User: The target is Single-stranded DNA binding protein Ssb-like OB fold domain-containing protein, and the sequence shown may be one domain of it.
Target sequence: MTIEDAKNQRSDITLQGTIEEKGEPRTVNTKYGETQVCDSYLKDETGRIKLTLWGEDIEKVKNGDTVSIQGAYTTTFRNEVQLNVPKKNGKLEVISN
Starting binder: SREIVDAIIEMVKSAKGKDVFEAMDEADDILAELMLEGGLDDDDYYYFMAEMDEYLDEIEDNN

In silico complex, binder last:
Amino acid sequence: MTIEDAKNQRSDITLQGTIEEKGEPRTVNTKYGETQVCDSYLKDETGRIKLTLWGEDIEKVKNGDTVSIQGAYTTTFRNEVQLNVPKKNGKLEVISN
Amino acid sequence: SREIVDAIIEMVKSAKGKDVFEAMDEADDILAELMLEGGLDDDDYYYFMAEMDEYLDEIEDNN
């Protein structure tokens, strides 16, 4: 599956790509505690998609890393499709350093 | 404000007969409009994202 394909799918998204434009972490206070969030982009041969990194995933990845994503879903905010990886039922792994 | 975001979250959770992703799309549109008007900020949207992510995990676990 490519990023172009993923932009047309709502859930159960499995894809690989390269991390770029990783931003600065920010603190978010939720009902269940404090967490960190960080914006980035995932890129492949077909394009790029916004990828928001949460918690421990932030420290796992750096610009240029190739990651494998499973169980993701998309949302559209301000006319931009975003890829989201649920903490419990999704997975993000670095497969190339 | 947090109260406005909580109301939008509850709207998604209460969307009977709707696909959850359709309800989330409607919520994203509302949030984007409120942020354009200056009523919410980026931290409010990140809070919404975190709560929706947890909600999706919860409903998947209960099914």
Every structure and every verdict on binding here is computed from a modelled interface; none is measured. The start is the first running best. Evaluate D43N/M52L/E54P/D57E, all on the binder's helix 3: better, worse or equivalent? Asp43 forms a salt bridge with the target's Arg26, Met52 just grazes Tyr73, and Glu54 lies against Tyr32. Asp57 hydrogen-bonds to the backbone of Lys87, Lys88 and Asn89 and to Asn89's side chain.

Advisor: Worse binder, by prediction, so the start remains the running best. Asn43 keeps a hydrogen bond to Arg26, and Pro54 still rests on Tyr32. Glu57 holds the backbone of Lys87 and Lys88 but loses Asn89. Proline fits poorly inside a helix, so E54P may be a cost, though four swaps came together.

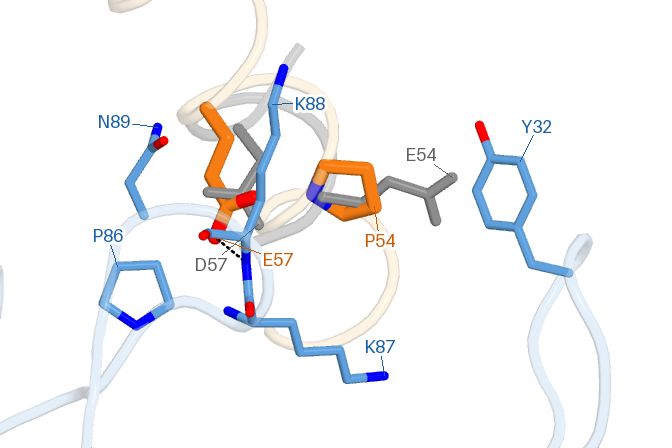
D57E and E54P beside the target's Tyr32, Pro86, Lys87, Lys88 and Asn89, with old side chains gray, new ones orange and target residues blue. Dashes in these pictures mark polar contacts in a single prediction; the text goes by what most predictions agree on, which may be fewer bonds.

User: Suppose F21M/D42Q/Y45E/L56M were introduced into the running best. Phe21, on helix 2, makes a backbone hydrogen bond to the target's Arg10 and packs on Arg10, Ser11 and Tyr73. On helix 3, Asp42 pairs with Arg26, Tyr45 covers Phe77 and hydrogen-bonds to Gln82, and Leu56 sits on Tyr73. What would happen to binding?

Advisor: Probably little change at all, so the candidate is not adopted. Met21 keeps the backbone bond and still covers Arg10 and Tyr73, and Met56 stays on Tyr73. Gln42 loses the salt bridge and Glu45 loses Gln82. Swapping one greasy side chain for another at 21 and 56 likely preserves much of the contact; what offsets the lost polar bonds is unclear.

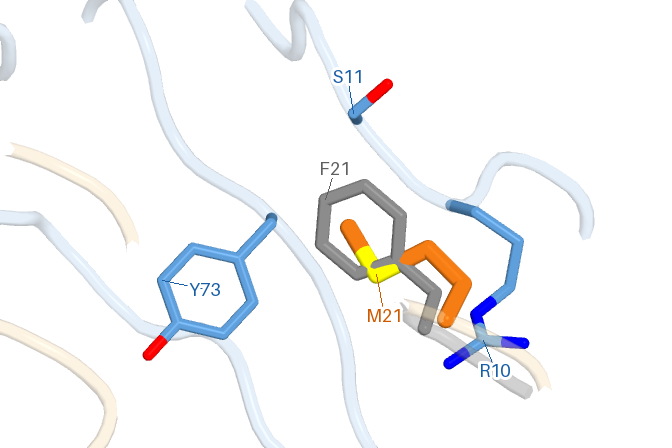
F21M beside the target's Arg10, Ser11 and Tyr73.

User: Suppose someone swapped in F21E/Y47N/M52T. Phe21 has the Arg10, Ser11 and Tyr73 contacts just described, Tyr47 on helix 3 packs on the target's Thr30, and Met52 grazes Tyr73. Would that be an upgrade?

Advisor: No, a predicted downgrade, and the running best stands. The model places this candidate too uncertainly for its new contacts to be read. One plausible cost is F21E, which puts a charged side chain where an aromatic one met Tyr73, but the trio can't be separated.

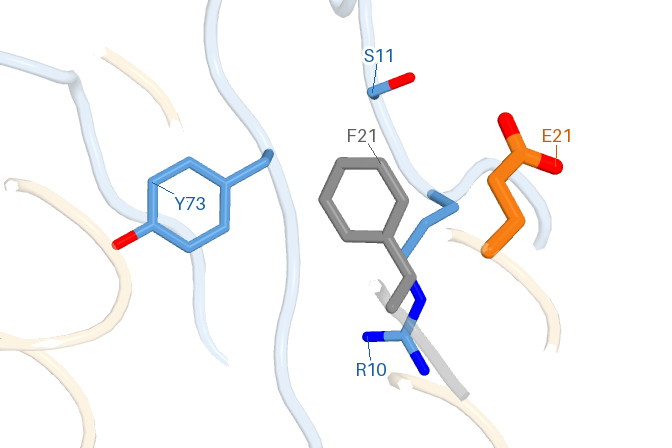
F21E beside the target's Arg10, Ser11 and Tyr73.

User: Should I expect D28L/L36D/D43N/E51D to leave binding intact, or change it? On helix 2, Asp28 skims the target's Thr75, Thr76 and Phe77, while Leu36 has no lasting contact. On helix 3, Asp43 pairs with Arg26, and Glu51 packs on Lys31 and hydrogen-bonds to its backbone.

Advisor: Change it, for the better, the model predicts. All four swaps carry forward into a new running best. Leu28 now packs on Thr75 and Phe77, and Asp36 forms a salt bridge with Arg78. Asn43 gives up Arg26 but packs on Val28 and hydrogen-bonds to the backbone of Asn29. Asp51 pairs with Lys31 and hydrogen-bonds to Tyr32. The likely theme is matching: grease against Phe77, acid against Arg78 and Lys31. No single swap can claim the gain.

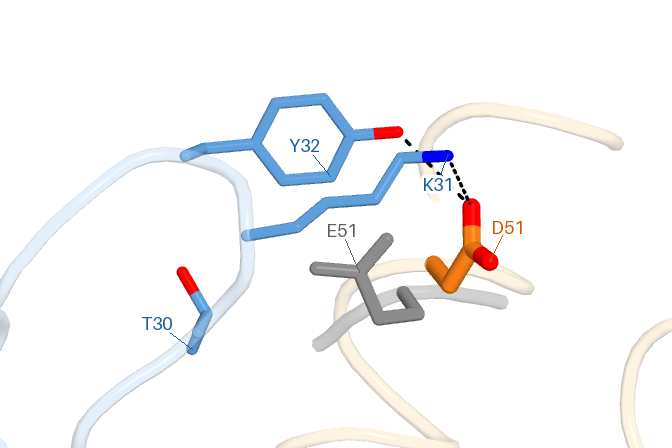
E51D beside the target's Thr30, Lys31 and Tyr32.

User: Does F21L/E22D/Y45K/E60K weaken or strengthen the grip of the running best? Phe21 and Tyr45 keep the contacts described earlier. Glu22, on helix 2, pairs with the target's Arg10, and Glu60, near the end of helix 3, packs on Asn89.

Advisor: Neither; the predicted grip is essentially unchanged, and none of the four is kept. Leu21 retains the backbone bond, Arg10 and Tyr73. Asp22 still pairs with Arg10. Lys45 stays on Phe77 without the Gln82 bond, while Lys60 gains a salt bridge with Asp12. That new charge pair may offset the lost hydrogen bond.

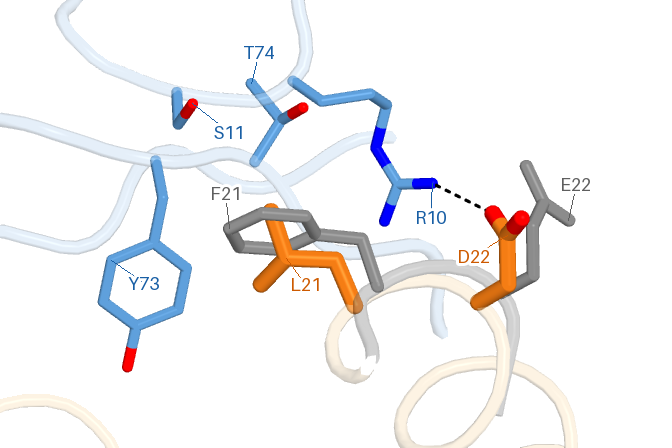
F21L and E22D beside the target's Arg10, Ser11, Tyr73 and Thr74.

User: Evaluate E22D/D25W/A50L. Glu22 pairs with the target's Arg10. Asp25, also on helix 2, pairs with Arg10 too, packs on Thr76 and hydrogen-bonds to its backbone. Ala50, on helix 3, packs on Thr30 and Trp54.

Advisor: Worse binder, by prediction; the running best is unchanged. Trp25 spreads over Arg10, Thr74, Thr75, Thr76 and Val81, and Leu50 also reaches Thr35. Yet Phe21's backbone bond to Arg10, Leu28's packing on Phe77 and Asp36's salt bridge with Arg78 all disappear. Bulky Trp25 may disturb its neighbors, and it cannot replace the acid's charge beside Arg10.

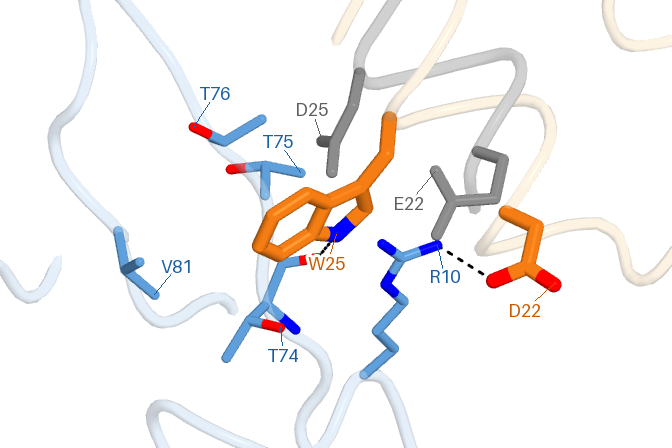
D25W and E22D beside the target's Arg10, Thr74, Thr75, Thr76 and Val81.

User: Suppose D25H/D53Q/E54F/D57Q were introduced. Asp25 has the Arg10 and Thr76 contacts above. On helix 3, Asp53 hydrogen-bonds to the target's Tyr73 and to the backbone of Lys87, and packs on Pro86. Glu54 lies on Tyr32. Asp57 now hydrogen-bonds to the backbone of Lys88 and to Asn89.

Advisor: It would probably weaken, so nothing carries over. His25 only grazes Arg10, and Gln57 only grazes Lys87 and Lys88. Gln53 keeps Tyr73 but shifts its backbone bond to Val85, and Phe54 leaves Tyr32 for Gly33 and Thr35. Losing three acids on a side of the target rich in Arg and Lys is a likely cost.

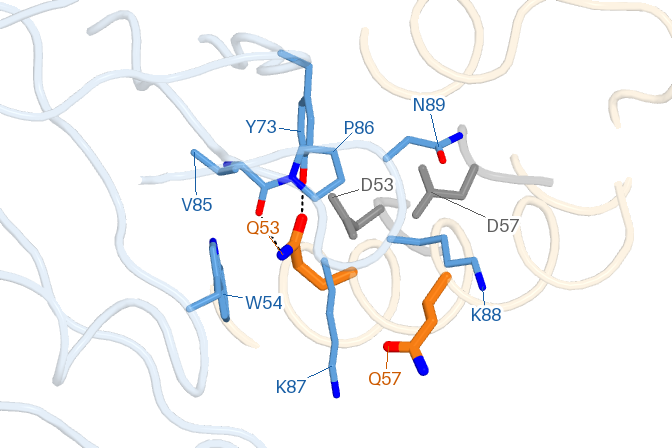
D53Q and D57Q beside the target's Trp54, Tyr73, Val85, Pro86, Lys87, Lys88 and Asn89.

User: Suppose someone swapped in F21L/E22D/Y45K/E54D. Phe21 touches the target's Arg10, Ser11 and Tyr73, Glu22 pairs with Arg10, Tyr45 holds Phe77 and Gln82, and Glu54 packs on Tyr32. An upgrade?

Advisor: No, more of a wash in the predictions, and the running best stays put. Leu21 and Asp22 keep their main contacts. Asp54 stays on Tyr32 and adds a hydrogen bond to it. Lys45 still covers Phe77 but loses Gln82 and sits close to the target's Lys50, whose like charge may cancel some of the benefit.

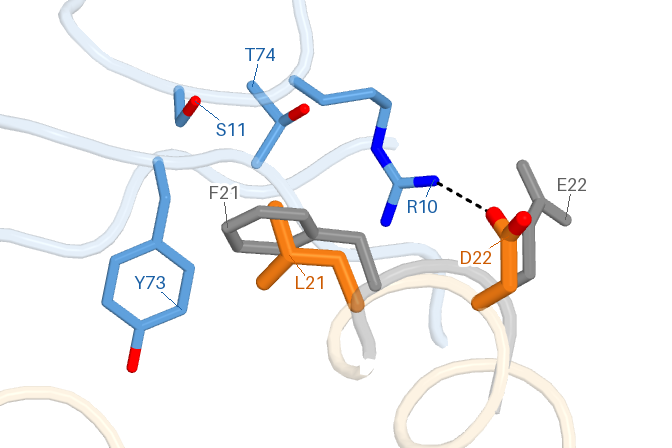
F21L and E22D beside the target's Arg10, Ser11, Tyr73 and Thr74.

User: Should I expect F21I/D51L/E60I to leave binding intact, or change it? Phe21 has its usual contacts, Asp51 pairs with the target's Lys31 and hydrogen-bonds to Tyr32, and Glu60 packs on Asn89.

Advisor: Change it, for the worse, by prediction; none of it is adopted. Ile21 keeps the backbone bond to Arg10, but its side chain now meets only Tyr73. Leu51 packs on Thr30 and loses both Lys31 and Tyr32, while Ile60 stays on Asn89. An uncharged Leu51 cannot pair with Lys31, which is a probable part of the loss.

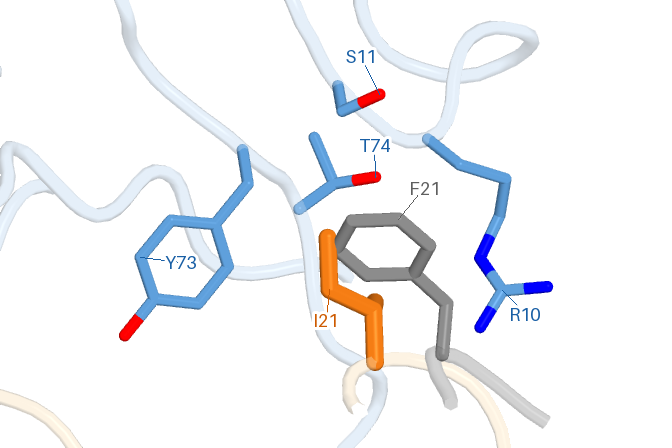
F21I beside the target's Arg10, Ser11, Tyr73 and Thr74.

User: Does F21L/E22K/D25E/D53E weaken or strengthen the grip? Glu22 and Asp25 both pair with the target's Arg10, and Asp25 also bonds to the backbone of Thr76. Asp53 holds Tyr73, Pro86 and the backbone of Lys87. Phe21 is as before.

Advisor: Weakens it, the model expects, so the running best holds. Leu21 loses the backbone bond, and Lys22 merely skims Arg10. Glu25 keeps Thr76 but not the salt bridge, and Glu53 keeps only Tyr73. Lys22 brings positive charge toward positive Arg10, a likely penalty; the longer acids at 25 and 53 also hold fewer contacts.

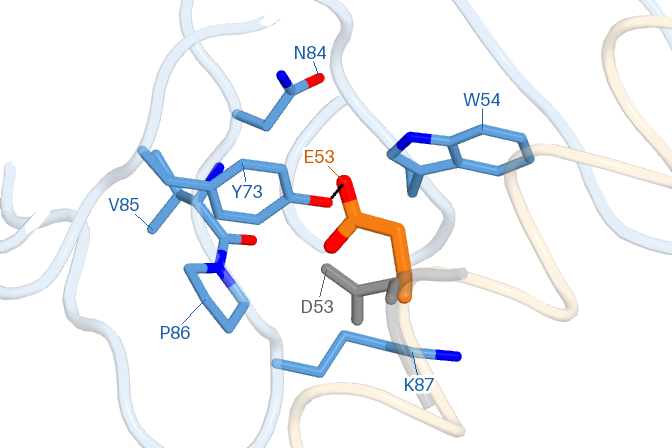
D53E beside the target's Trp54, Tyr73, Asn84, Val85, Pro86 and Lys87.

User: Evaluate F21R/L56F/D57L. Phe21 packs on the target's Arg10, Ser11 and Tyr73, Leu56 packs on Tyr73, and Asp57 bonds to Asn89 and the backbone of Lys88.

Advisor: Worse binder, by prediction, and again nothing is kept. Arg21 gains a hydrogen bond to Ser11 but leaves Tyr73. Phe56 stays on Tyr73. Leu57 packs on Pro86 and Lys88 without any hydrogen bond. A greasy side chain cannot replace Asp57's polar bonds, and Arg21 sits against like-charged Arg10; either could contribute.

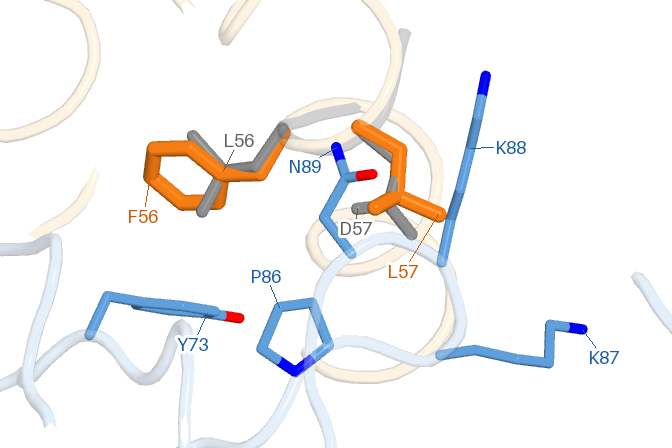
D57L and L56F beside the target's Tyr73, Pro86, Lys87, Lys88 and Asn89.

User: Suppose D25V/D53A/E54Q/D57N were introduced. Asp25 holds the target's Arg10 and Thr76, Asp53 holds Tyr73, Pro86 and Lys87, Glu54 packs on Tyr32, and Asp57 holds Lys88 and Asn89. What would happen?

Advisor: It would probably weaken, and by a large margin, so the running best remains. Val25 and Ala53 only graze their neighbors. Gln54 still packs on Tyr32, and Asn57 keeps Lys88 but loses its bond to Asn89. Four negative charges vanish at once beside a positively charged stretch of target, which plausibly accounts for much of the drop.

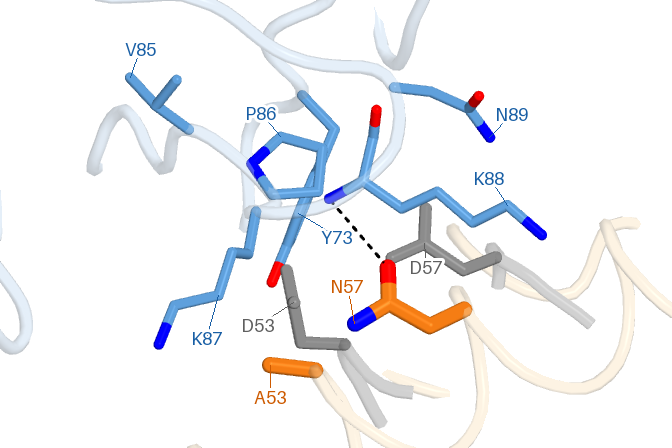
D57N and D53A beside the target's Tyr73, Val85, Pro86, Lys87, Lys88 and Asn89.

User: Suppose someone swapped in F21I/A50M/D51E. Phe21 has its familiar contacts, Ala50 packs on the target's Thr30 and Trp54, and Asp51 pairs with Lys31 and bonds to Tyr32. An upgrade?

Advisor: No, a predicted downgrade; the running best is untouched. Ile21 loses the backbone bond and keeps only Tyr73. Met50 adds Thr35. Glu51 packs on Lys31 and bonds to its backbone, but loses the salt bridge and Tyr32. The larger side chain at 50 may crowd its surroundings, since Asn43 and Tyr45 each lose a hydrogen bond.

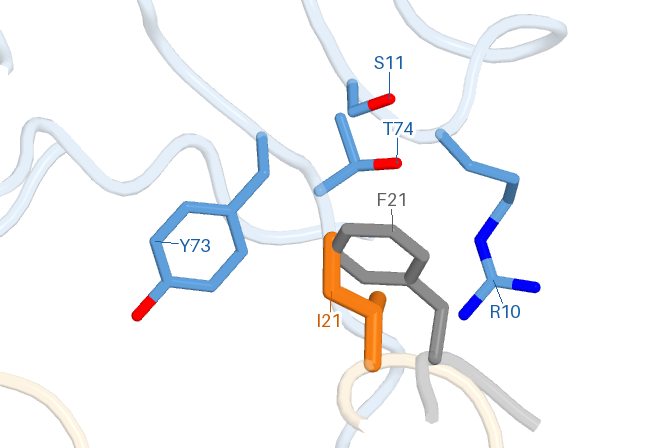
F21I beside the target's Arg10, Ser11, Tyr73 and Thr74.

User: Should I expect K16P/F21L/M35Q/M52L to leave binding intact, or change it? Lys16 lies in a loop and, like Met52, has no steady contact. Phe21 is as before, and Met35, on helix 2, packs on the target's Phe77.

Advisor: Change it, for the better, by prediction. All four swaps join the running best. Leu21 keeps the backbone bond, Arg10 and Tyr73. Gln35 trades Phe77 for a hydrogen bond to Arg78, and nearby Ala32 now packs on Arg78 and makes a backbone bond to it. A polar side chain suits Arg78, a likely help; Pro16 and Leu52 touch nothing, so the contacts don't show what they add.

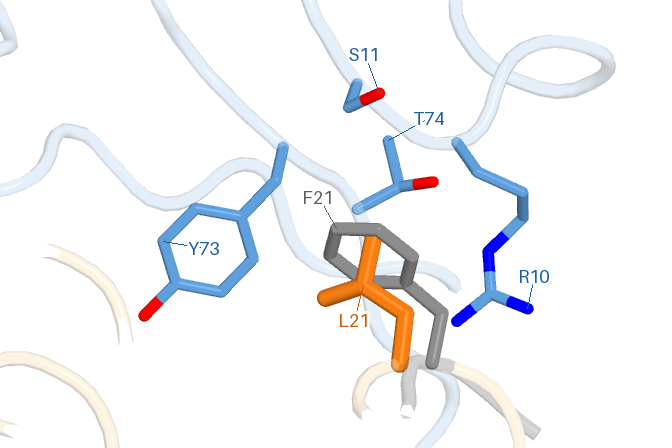
F21L beside the target's Arg10, Ser11, Tyr73 and Thr74.

User: Does L21I/L31T/D36E/E54S weaken or strengthen the grip? Leu21 holds the target's Arg10 and Tyr73, Leu31 on helix 2 packs on Phe77, Asp36 pairs with Arg78, and Glu54 packs on Tyr32.

Advisor: Weakens it, by a large predicted margin, and the running best stands. No dependable placement emerges, so new contacts can't be cited. L31T puts a smaller, more polar side chain opposite greasy Phe77, which may hurt, but the swaps are not separable.

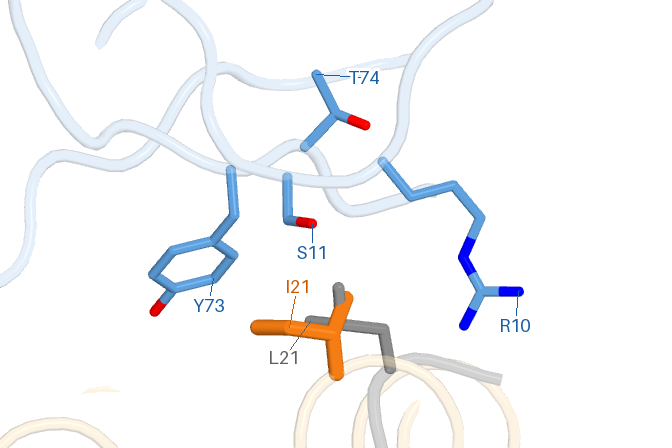
L21I beside the target's Arg10, Ser11, Tyr73 and Thr74.

User: Evaluate L21Y/E22M/Y45L/D53R. Leu21 is as above, Glu22 now only skims the target's Arg10, Tyr45 packs on Phe77, and Asp53 holds Tyr73, Pro86 and the backbone of Lys87.

Advisor: Worse binder, by prediction, so none of these is retained. Tyr21 packs on Arg10, Ser11 and Tyr73 but loses the backbone bond. Leu45 stays on Phe77. Arg53 packs on Trp54, Pro86 and Lys87 and bonds to the backbone of Val85, but drops Tyr73. Setting a positive charge against Lys87 is a probable cost.

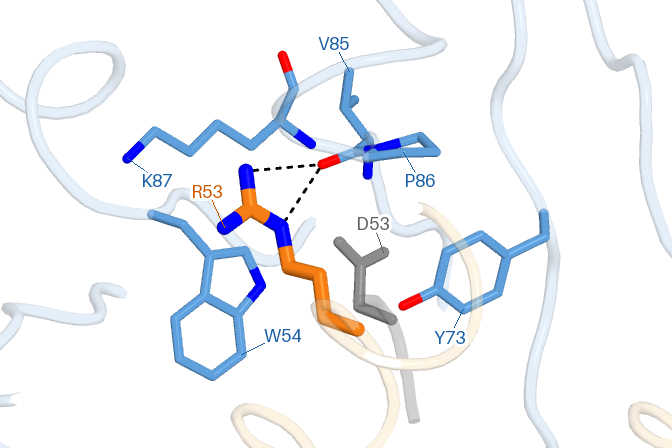
D53R beside the target's Trp54, Tyr73, Val85, Pro86 and Lys87.

User: Suppose L21M/E22D/A32I/D36L were introduced. Leu21 and Glu22 are as just described. Ala32 packs on the target's Phe77 and Arg78 and makes a backbone bond to Arg78, with which Asp36 also pairs.

Advisor: It would probably weaken, again by a large margin, and the running best is kept. The whole binder shifts in the model: Met21 moves to Ser11 and Asp12, Ile32 only grazes Arg10, and Asp22 and Leu36 touch nothing steady. Asp25 loses Arg10 as well. Ile32 is bulkier than alanine and Leu36 lacks the charge for Arg78, so either may have helped dislodge it.

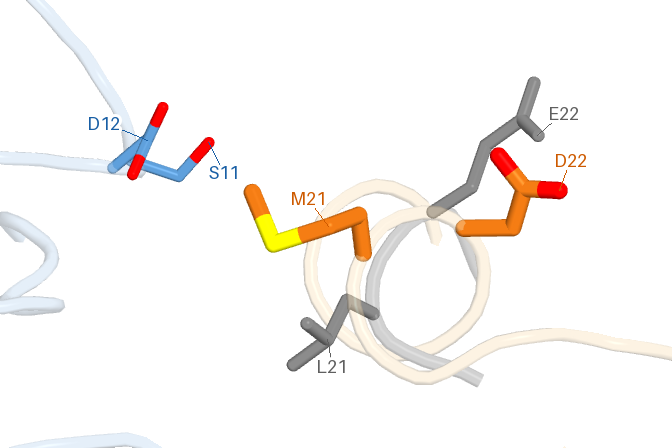
L21M and E22D beside the target's Ser11 and Asp12, with the old binder laid onto the new pose.

User: Suppose someone swapped in L31I/E54D/E60K. Leu31 packs on the target's Phe77, Glu54 on Tyr32 and Glu60 on Asn89. An upgrade?

Advisor: Yes, a predicted upgrade, and all three swaps carry forward. Ile31 only brushes Phe77. Asp54 keeps Tyr32 and adds a hydrogen bond to it, and Lys60 stays on Asn89 while forming a salt bridge with Asp12. Opposite charges at 60 and Asp12 are a likely contributor, though the three were not tested apart.

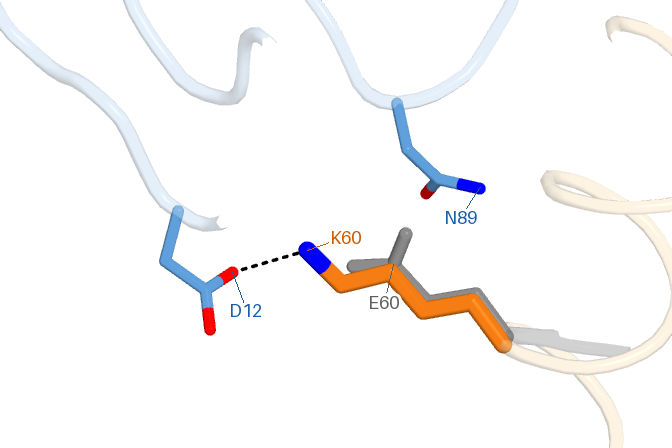
E60K beside the target's Asp12 and Asn89.

User: Which design finishes as the overall best, and what does this target want from a binder?

Advisor: This last candidate is the overall best, predicted to bind far better than the start.
Final binder: SREIVDAIIEMVKSAPGKDVLEAMDEALDIIAELQDEGGLDDNDYYYFMADLDDYLDEIKDNN

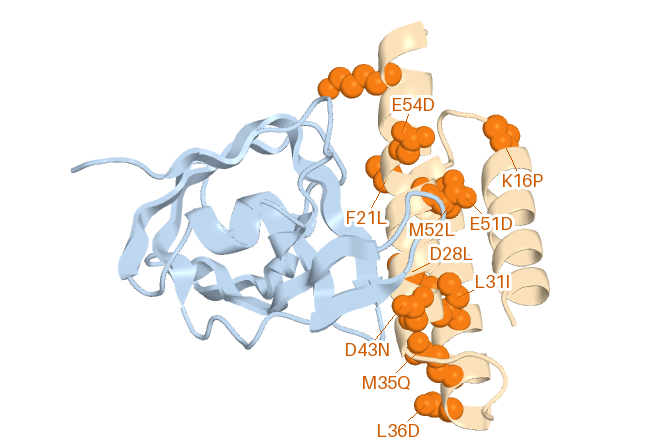
The whole final complex, target pale blue and binder pale orange, with side chains that differ from the start as orange spheres.

The predictions favor short acids facing the target's basic residues. Asp25 serves Arg10 and Thr76, Asp36 serves Arg78, Asp51 serves Lys31, Asp53 serves Tyr73 and Lys87, and Asp57 serves Lys88 and Asn89. Once Asp was in place at these five positions, every candidate that replaced one fared worse, even with Glu, though always alongside other swaps. Asp54 suits Tyr32, while Lys60 suits the acidic Asp12.

Greasy contact matters too. Position 21 seems to want a flexible or flat greasy side chain: Leu, Met and Phe all appear in candidates that held up, whereas Ile, Tyr, Glu and Arg appear only in ones that fell. Leu28 covers Phe77, and Leu56 covers Tyr73. Ala32 and Ala50 are best left small, as far as the grouped swaps can show. Asn43 reaches Val28 and Asn29, and Gln35 reaches Arg78. Position 45 looks more forgiving, since Lys and Glu there came with little change.

What to avoid, then, is positive charge near Arg10 or Lys87, greasy replacements for the key acids, and extra bulk at 32 or 50. Broader contact alone is no guarantee, as Trp25 suggests.